User: The target is a DegV family protein, possibly one domain of it, and the binder is a 93-residue minibinder. These are the sequences to start from.
Target: MTIKIVTDSTADIPPQLAKSLGITIVPLYVRFGEKALKDGVEITQDQFFEKLQTESIHPNTSQPSPQDFIDVYQKLAPDCDGIVSIHISSKLSGTYDSAIQARKLLGNDAPPIEVIDSRSVSMGLGLLGLLGAEAASSGKNVKEVADTVRSAVEKVQMMGFFDTLKYLALGGRIGKSKALLGSLLSVKPVLVVGQGELLPAGQVRSRSKGMEKLTEFTAGVKNLAALSVVYTTTPDEAVAMADRLAEFFPRKQIVISRLGAALGVHAGPGTLFVATRSK
Starting binder: SSSNIVRLIIVAYSVMDEAEQEALSAVDDDDDELLKEFKKFLKKILKMMEEDFKKANKGKMDPKEFERRMKMYADEIKKDAEAFIEAIKKRRS

Predicted structure:
């Protein structure tokens, strides 16, 4: 049985790792003004974070079209017995719905396609992609691979902290009074993923306290089976975080990844996340 | 089990990632050609890892041979990274 794993660029799986594991990445689009650029294809993470910090236009994102997914599924079809397609939370993006529509339009013209709502983002979704690749490599059929991934959706947890309220504020007006108080005190928001959404989980006053909170979060995960550290612009902190978390999980199995442009629009520079999956 | 194959790839990738980051931190603008050659080497290793994973997935490679190859790739990456760093140091002395 040959089962192909598909995900989208918000999974933030390192490109070389995805290539090594035969995981196919469907890019979302990032738009500065009128021009839409394919995430990780037509704009690099370095280019994105440089443009984001020069401040002239705040970018938008959009999901892949159903046709984008049709093109990918048709390209894979001759080489597989099934496809498992795992995507960013349907509460955060229309990407899942585009994949569902693509499957419906292909009908019997493609091998079986299982489309999965990860209810997660970034390497939370990415860890499910890696689990899918593991299940596929064991000789499981398409339904068994999909069931393995679906059973793990609620076993993924994420926590991260942001350097500033600036980029969260650019997308909305909520908390402007608190942002003014926070700028005097250098407030750094903490978020978790819950119920398919990004939820506030407090705040810290320093990067050191942020990293301590991520360590405590990871220490609290029972039966840890996979672990990733994700950064936007602070690779030295991501390495330091992975070194700290080596107390809880084999260091060489901790995947360090960089947040892509599609999620970076909202996260901004100086963001650090930990993603975990339990057994 | 199948989890060994993916974990072996993750470990080899981690060695490659560390080597690439060390190389990037060691160079300046004058070392561009040396860095390009090192990156060509890493791309070659990445391609071999990808092809070996495909063979192992199709049952065309013994799991012990796959493990031996991933360890061999990790060792070659470390060796070439050390040679690269030494080449940078010799150019500057």
């Amino acid at each position: 049985m040959t089962i192909k794993i598909v995900t989208d660029s918000t999974a933030d799986i390192p490109p070389q790792l995805a290539k090594s594991l035969g995981i196919t990445i469907v890019p979302l689009y990032v738009r500065f003004g009128e021009k839409a650029l394919k995430d990780g294809v037509e704009i690099t993470q370095d280019q994105f974070f440089e443009k984001l910090q020069t401040e002239s236009i705040h970018p938008n994102t959009s999901q892949p079209s159903p046709q984008d997914f049709i093109d990918v599924y048709q390209k894979l079809a001759p080489d597989c017995d099934g496809i498992v397609s795992i995507h960013i939370s349907s509460k955060l993006s229309g990407t899942y719905d585009s994949a569902i529509q693509a499957r419906k339009l292909l009908g019997n013209d493609a091998p079986p396609i299982e489309v999965i709502d990860s209810r997660s983002v970034s390497m939370g979704l990415g860890l499910l992609g890696l689990l899918g690749a593991e299940a596929a490599s064991s000789g499981k059929n398409v339904k068994e691979v999909a069931d393995t991934v679906r059973s793990a959706v609620e076993k993924v947890q994420m926590m991260g902290f942001f350097d500033t309220l600036k980029y969260l504020a650019l997308g909305g007006r909520i908390g402007k009074s608190k942002a003014l108080l926070g700028s005097l005190l250098s407030v750094k928001p903490v978020l978790v993923v819950g119920q398919g959404e990004l939820l506030p989980a407090g705040q810290v006053r320093s990067r050191s306290k942020g990293m301590e909170k991520l360590t405590e979060f990871t220490a609290g995960v029972k039966n840890l089976a996979a672990l990733s550290v994700v950064y936007t612009t602070t690779p030295d902190e991501a390495v330091a975080m992975a070194d700290r978390l080596a107390e809880f999980f084999p260091r060489k199995q901790i995947v360090i990844s960089r947040l892509g442009a599609a999620l970076g629009v909202h996260a901004g520079p100086g963001t650090l996340f930990v993603a975990t999956r339990s057994k | 089990s199948s989890s060994n194959i993916v974990r072996l790839i993750i470990v080899a990738y981690s060695v490659m990632d560390e080597a690439e980051q060390e190389a990037l931190s060691a160079v300046d603008d004058d070392d561009d050609e040396l860095l390009k050659e090192f990156k060509k080497f890493l791309k070659k290793i990445l391609k071999m890892m990808e092809e070996d994973f495909k063979k192992a997935n199709k049952g065309k490679m013994d799991p012990k041979e796959f493990e031996r190859r991933m360890k061999m790739y990790a060792d070659e990456i470390k060796k070439d990274a050390e040679a690269f760093i030494e080449a940078i140091k010799k150019r500057r002395s």
What does the site on the target look like?

Expert: It is a mostly helical surface. One part runs from P14 to L21, a second covers L130 to S137, and a third runs from R251 to I256, leaving a helix for a loop and then a strand. Nonpolar residues such as L17, L21 and A133 sit among charged ones: K19 and K252 are positive, E134 is negative.

User: And how does the starting binder sit on it?

Expert: Mainly through its first two helices. On helix 1, V6, I9, I10 and Y13 supply nonpolar and aromatic contacts, while S14 and E18 deal with K252. On helix 2, E50 forms a salt bridge with the target's K19, and L46, F53 and N57 add contacts around it. The structures here are computed, and so are the binding effects, which may turn out to be mistaken.

User: Take E50 on helix 2 first. What does the swap E to Y at position 50 do?

Expert: The predicted effect is strongly negative, so E50 stays. In the starting design, E50 lies against the target's K19 and pairs with its positive charge. With Y50 the model can't settle on a way for the binder to sit, so there are no new contacts to read. A likely reason is that tyrosine, though large, has no negative charge to offer K19.

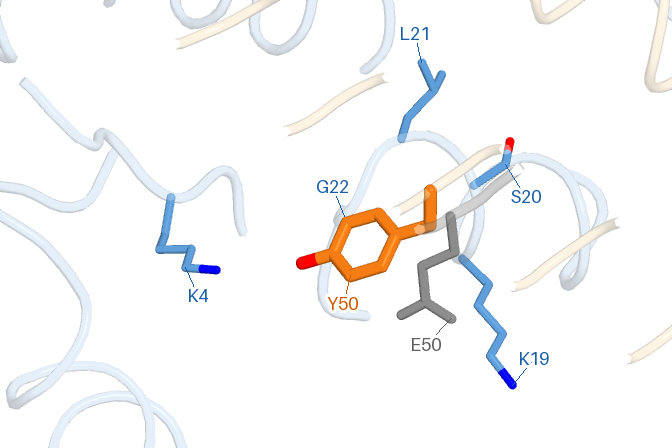
E to Y at position 50, with the old side chain in gray, the new one in orange and target residues, including K19 and S20, in blue. Throughout, dashed lines are the polar contacts of just the one model drawn; the text counts only contacts that most of the models share.

User: Next is R7, near the start of helix 1. What happens with R to L at position 7?

Expert: This design is predicted to bind far more weakly, and the working design keeps R7. The arginine makes only slight contact with the target's Q253, yet the leucine version has no reliable predicted placement at all. Leucine gives up both the charge and the hydrogen-bonding ability of arginine, but so light a contact doesn't really explain so large a drop.

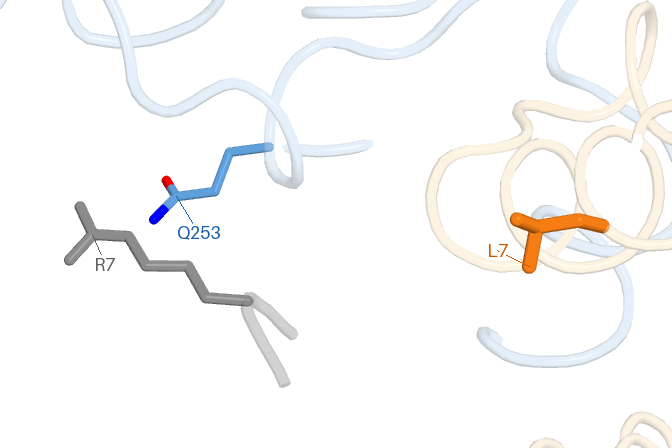
R to L at position 7, with the variant laid onto the earlier design's pose, near the target's Q253.

User: What about S14, further along helix 1? Try S to N at position 14.

Expert: It is a better predicted binder, so N14 joins the working design. S14 touches the target's K252 and hydrogen-bonds to its backbone. The side chain of N14 keeps that bond and adds another, to the backbone of I254. Asparagine is larger than serine and still polar, which probably helps it serve both places.

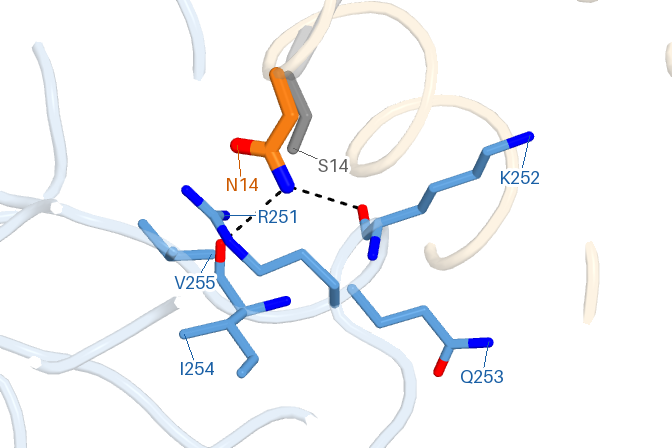
S to N at position 14, beside target residues K252, Q253 and I254.

User: Could a ring do more at that spot? The swap is N to H at position 14.

Expert: Predicted binding is much weaker, and N14 stays. On paper the contacts look good: H14 keeps the hydrogen bonds to the backbones of the target's K252 and I254 and also rests against K252. Nearby, R7 and M16 pick up contacts with Q253 and Q16, while E50 loses its touch on S20. These changes don't account for the size of the loss. The bulkier ring may fit less comfortably, but that is only a guess.

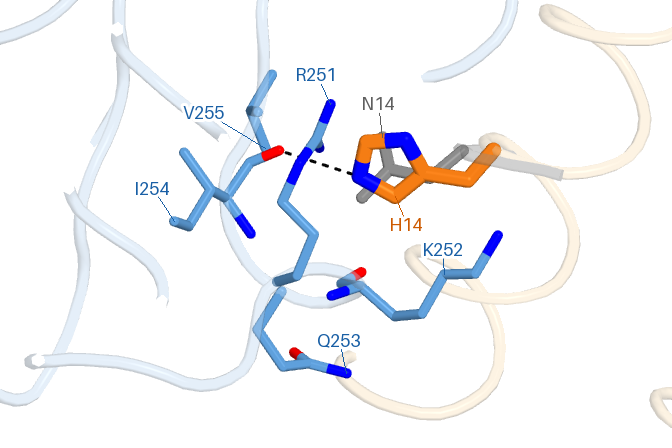
N to H at position 14, beside target residues K252, Q253 and I254.

User: Just before it sits Y13, against the target's P14, Q16 and L17. How does Y to H at position 13 fare?

Expert: It is a poorer predicted binder, and Y13 stays. H13 still reaches the target's P14 and L17 but no longer Q16, and E50 on helix 2 loses its contact with S20. Histidine is smaller and more polar than tyrosine, so it probably covers this partly nonpolar patch less well.

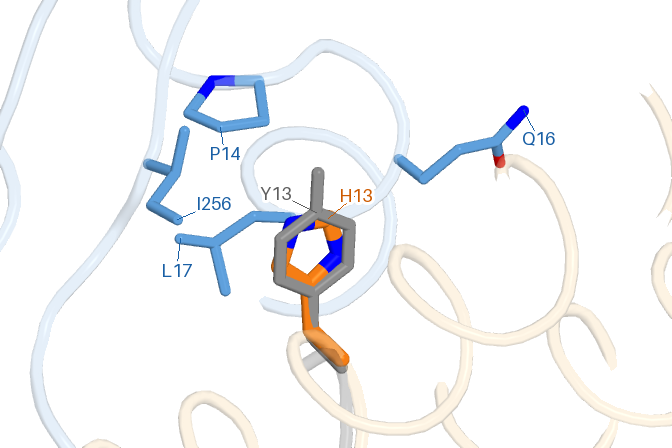
Y to H at position 13, near target residues P14, Q16 and L17.

User: Back to position 14. What if the side chain is cut down, N to A?

Expert: The predicted effect is strongly negative, so asparagine remains. N14 hydrogen-bonds to the backbones of the target's K252 and I254, and alanine's side chain can't form such bonds. The model no longer finds a dependable pose for the binder. Losing the bonds is a plausible cause, though the histidine design shows that keeping them isn't enough by itself.

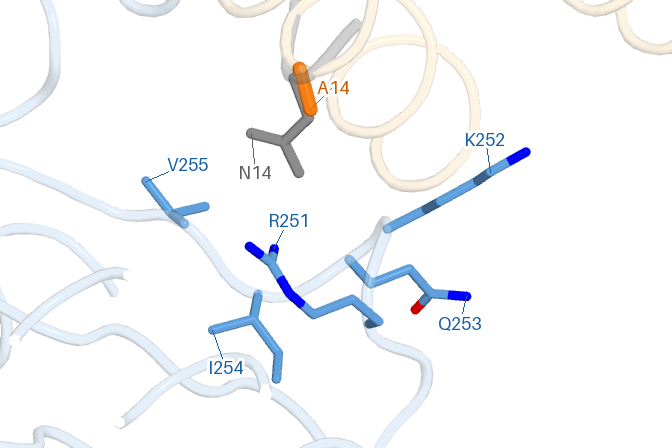
N to A at position 14, beside target residues K252, Q253 and I254.

User: S3 lies in the loop ahead of helix 1, against the target's E134. What does S to P at position 3 do?

Expert: Almost nothing: predicted binding is about the same, and the working design keeps S3. The serine's contact with E134 disappears, and P3 finds no lasting contact of its own. That small touch probably contributes little to the predicted binding.

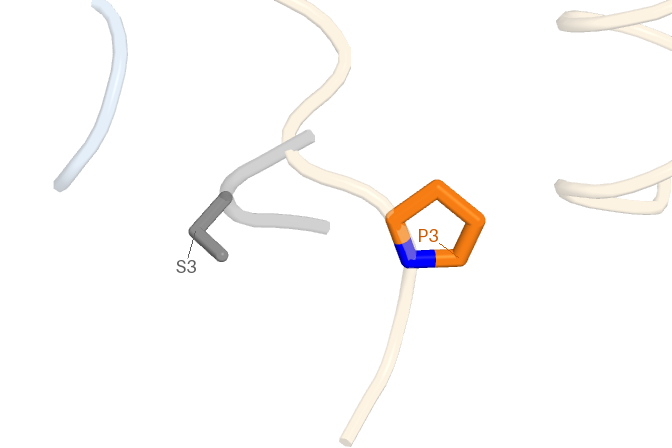
S to P at position 3, with the old binder laid onto the new pose.

User: E50 again, but this time the charge is kept. How does E to D at position 50 do?

Expert: It is predicted to bind far more weakly, so E50 stays. In the working design, E50 touches the target's K19 and S20 and holds the salt bridge with K19. D50 has only a faint contact with K19, and the bridge is gone. The whole pose moves too, with I5 losing S137 and I10 losing L17. Aspartate has the same charge on a shorter side chain, so reach seems to matter here as well as charge.

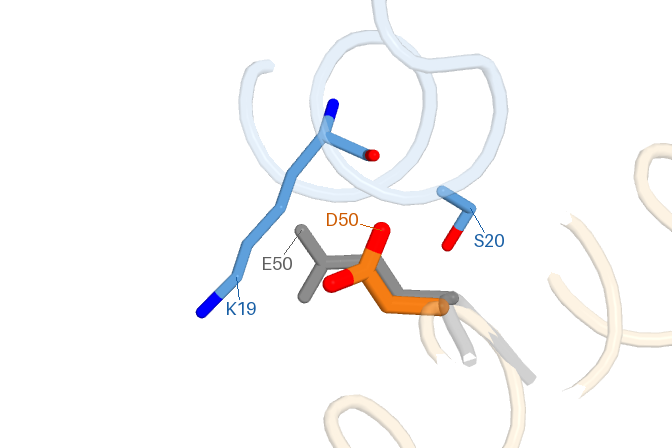
E to D at position 50, near target residues K19 and S20.

User: I10 on helix 1 touches the target's L17 and Q253. Does it matter if one nonpolar residue replaces another, I to L at position 10?

Expert: It does: predicted binding is much weaker, and I10 is kept. L10 holds on to the target's Q253 and gains V255, but it loses L17, and E50 again drops S20. The two side chains are equally nonpolar and the same size, so the difference probably lies in their shape. The contacts alone don't show why the loss is so large.

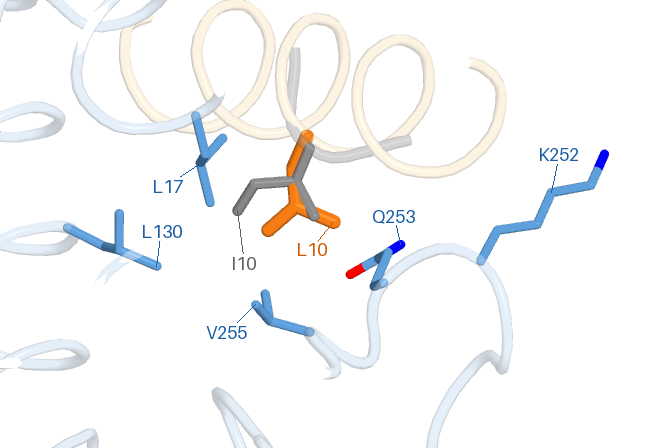
I to L at position 10, near target residues L17, Q253 and V255.

User: I5, at the start of helix 1, touches the target's S137. What does I to K at position 5 do?

Expert: This one is predicted to bind more tightly, and K5 goes into the working design beside N14. K5 still lies against S137, and its side chain now hydrogen-bonds to that residue's backbone. R7 also gains contact with the target's Q253, while E50 loses S20. Isoleucine can't make a side-chain hydrogen bond, so a polar group near S137 is the likely advantage.

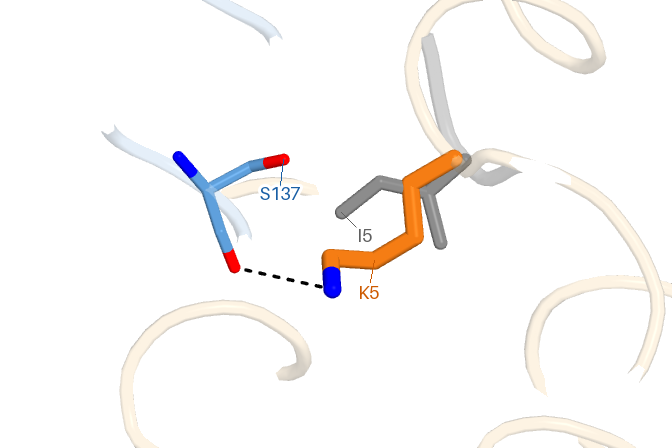
I to K at position 5, beside the target's S137.

User: V11 faces the target's K252 from helix 1. Is there anything to gain from V to M at position 11?

Expert: Not noticeably; the prediction barely moves, and V11 stays. M11 touches K252 just as valine does, and the backbone of R7 picks up a hydrogen bond to the target's Q253. Both side chains are nonpolar, which may be all this position asks for.

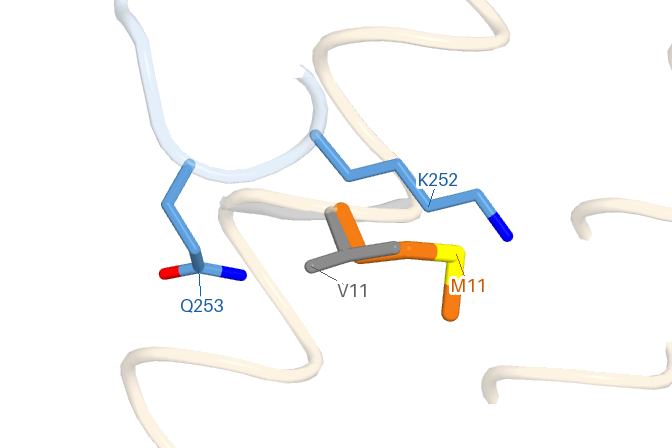
V to M at position 11, near target residues K252 and Q253.

User: Now a site off the interface. E86 is on helix 3 and has no lasting contact with the target. What about E to K at position 86?

Expert: Predicted binding is essentially unchanged, and E86 stays. The swap reverses the charge, but K86 has no lasting contact with the target either. At a position this detached from the interface, the charge seems to matter little.

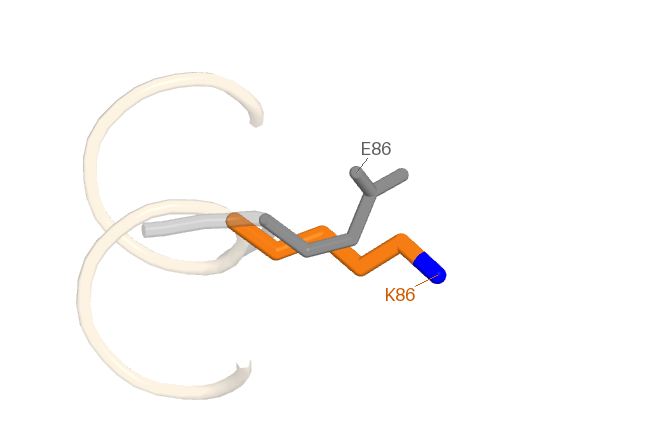
E to K at position 86, where no target residue is close enough to be drawn.

User: Q21 on helix 1 has no lasting contact with the target either. Does Q to Y at position 21 behave the same way?

Expert: No, it is a far poorer predicted binder, and Q21 stays. Y21 doesn't touch the target, but the pose shifts: on helix 2, L46 loses the target's K19 and M49 loses S20. Tyrosine is much bulkier than glutamine, so it may disturb how the binder sits, though the contacts can't confirm that.

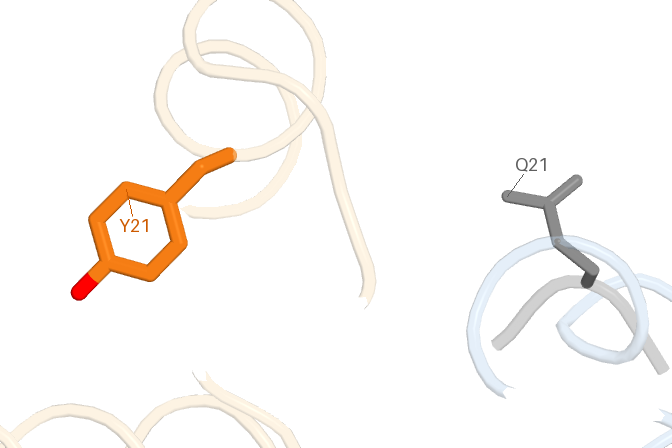
Q to Y at position 21, with the old binder laid onto the new pose.

User: S25, also on helix 1, is free of the target as well. What does S to K at position 25 bring?

Expert: It brings a new salt bridge, from K25 to the target's D236, and E50 regains contact with S20. Even so, the design is predicted to bind about as well as before, so S25 stays. Opposite charges make the pairing reasonable, but it may add little at the edge of the site.

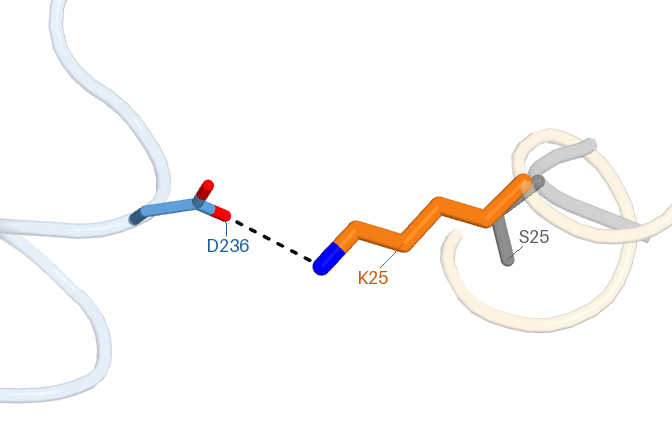
S to K at position 25, near the target's D236.

User: K36 is on helix 2, away from the target. What does K to A at position 36 change?

Expert: Nothing of note in the predicted binding, and K36 is kept. Neither the lysine nor the alanine has a lasting contact with the target, so removing the long charged side chain probably costs the interface nothing.

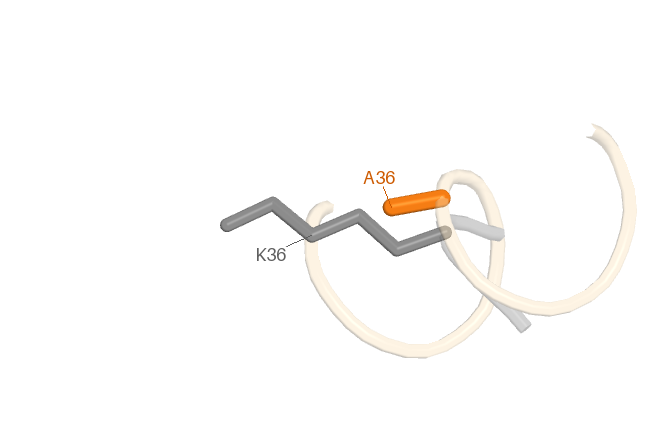
K to A at position 36, where no target residue is close enough to be drawn.

User: L46 on helix 2 does touch the target, at Q16 and K19. How does L to A at position 46 turn out?

Expert: Predicted binding holds level, and L46 stays in the working design. Small as it is, A46 still touches the target's Q16 and K19. Around it, R7 gains a backbone hydrogen bond to Q253, M16 reaches Q16 and K47 reaches K19. Those extra contacts may make up for the smaller side chain.

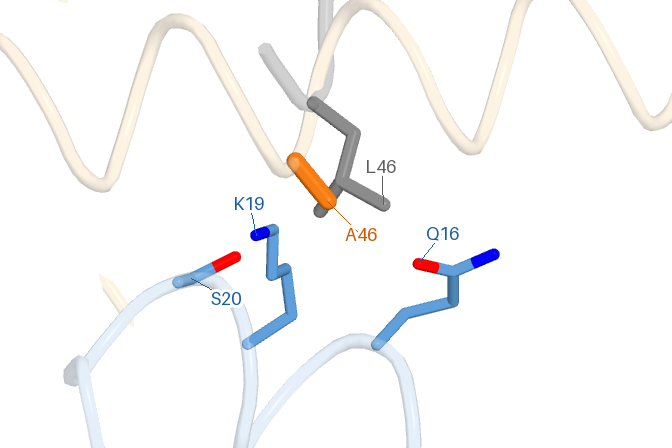
L to A at position 46, near target residues Q16, K19 and S20.

User: Which design comes out best overall, then?

Expert: The one carrying two swaps, S to N at position 14 and I to K at position 5. It is predicted to bind far more tightly than the starting design, and its modelled interface is a confident one.
Best design: SSSNKVRLIIVAYNVMDEAEQEALSAVDDDDDELLKEFKKFLKKILKMMEEDFKKANKGKMDPKEFERRMKMYADEIKKDAEAFIEAIKKRRS

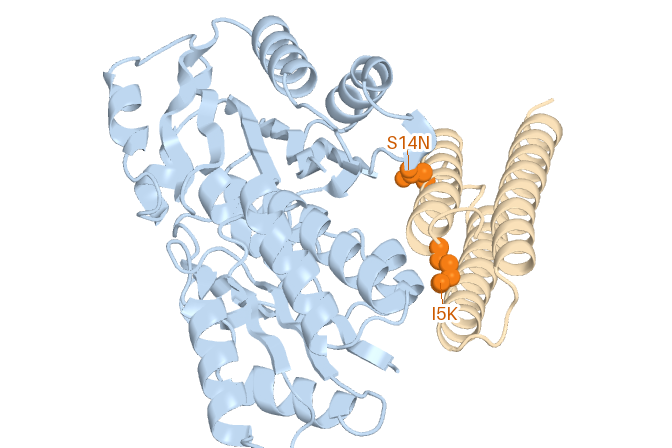
The whole final complex, with the target in pale blue, the binder in pale orange and the side chains that differ from the start as orange spheres.

User: So what does this target want from a binder?

Expert: The predictions favor a first helix that mixes nonpolar and polar side chains, backed by a glutamate on the second.

At position 14, they favor asparagine, which hydrogen-bonds to the backbones of the target's K252 and I254. Serine is weaker, and alanine and histidine far weaker, so both bonding ability and fit seem to count. At position 5, lysine does better than isoleucine beside S137.

Position 50 calls for a side chain that is negative and long enough to pair with K19: glutamate suits it, while aspartate and tyrosine do not. Isoleucine is favored over leucine at position 10, near L17 and Q253, and tyrosine over histidine at position 13, against P14, Q16 and L17. Arginine is much preferred to leucine at position 7, though the reason is less clear.

V6, I9 and F53 also cover the nonpolar surface around L21, but no swap tests them. Positions 11 and 46 are more forgiving, since methionine and alanine there do about as well as the originals.

What to avoid is removing the charge or shortening the reach at position 50, and putting bulk at position 21, even though it lies off the interface. Nor is an added contact a promise of tighter binding: H14 and K25 both gain contacts, and neither is predicted to improve the design.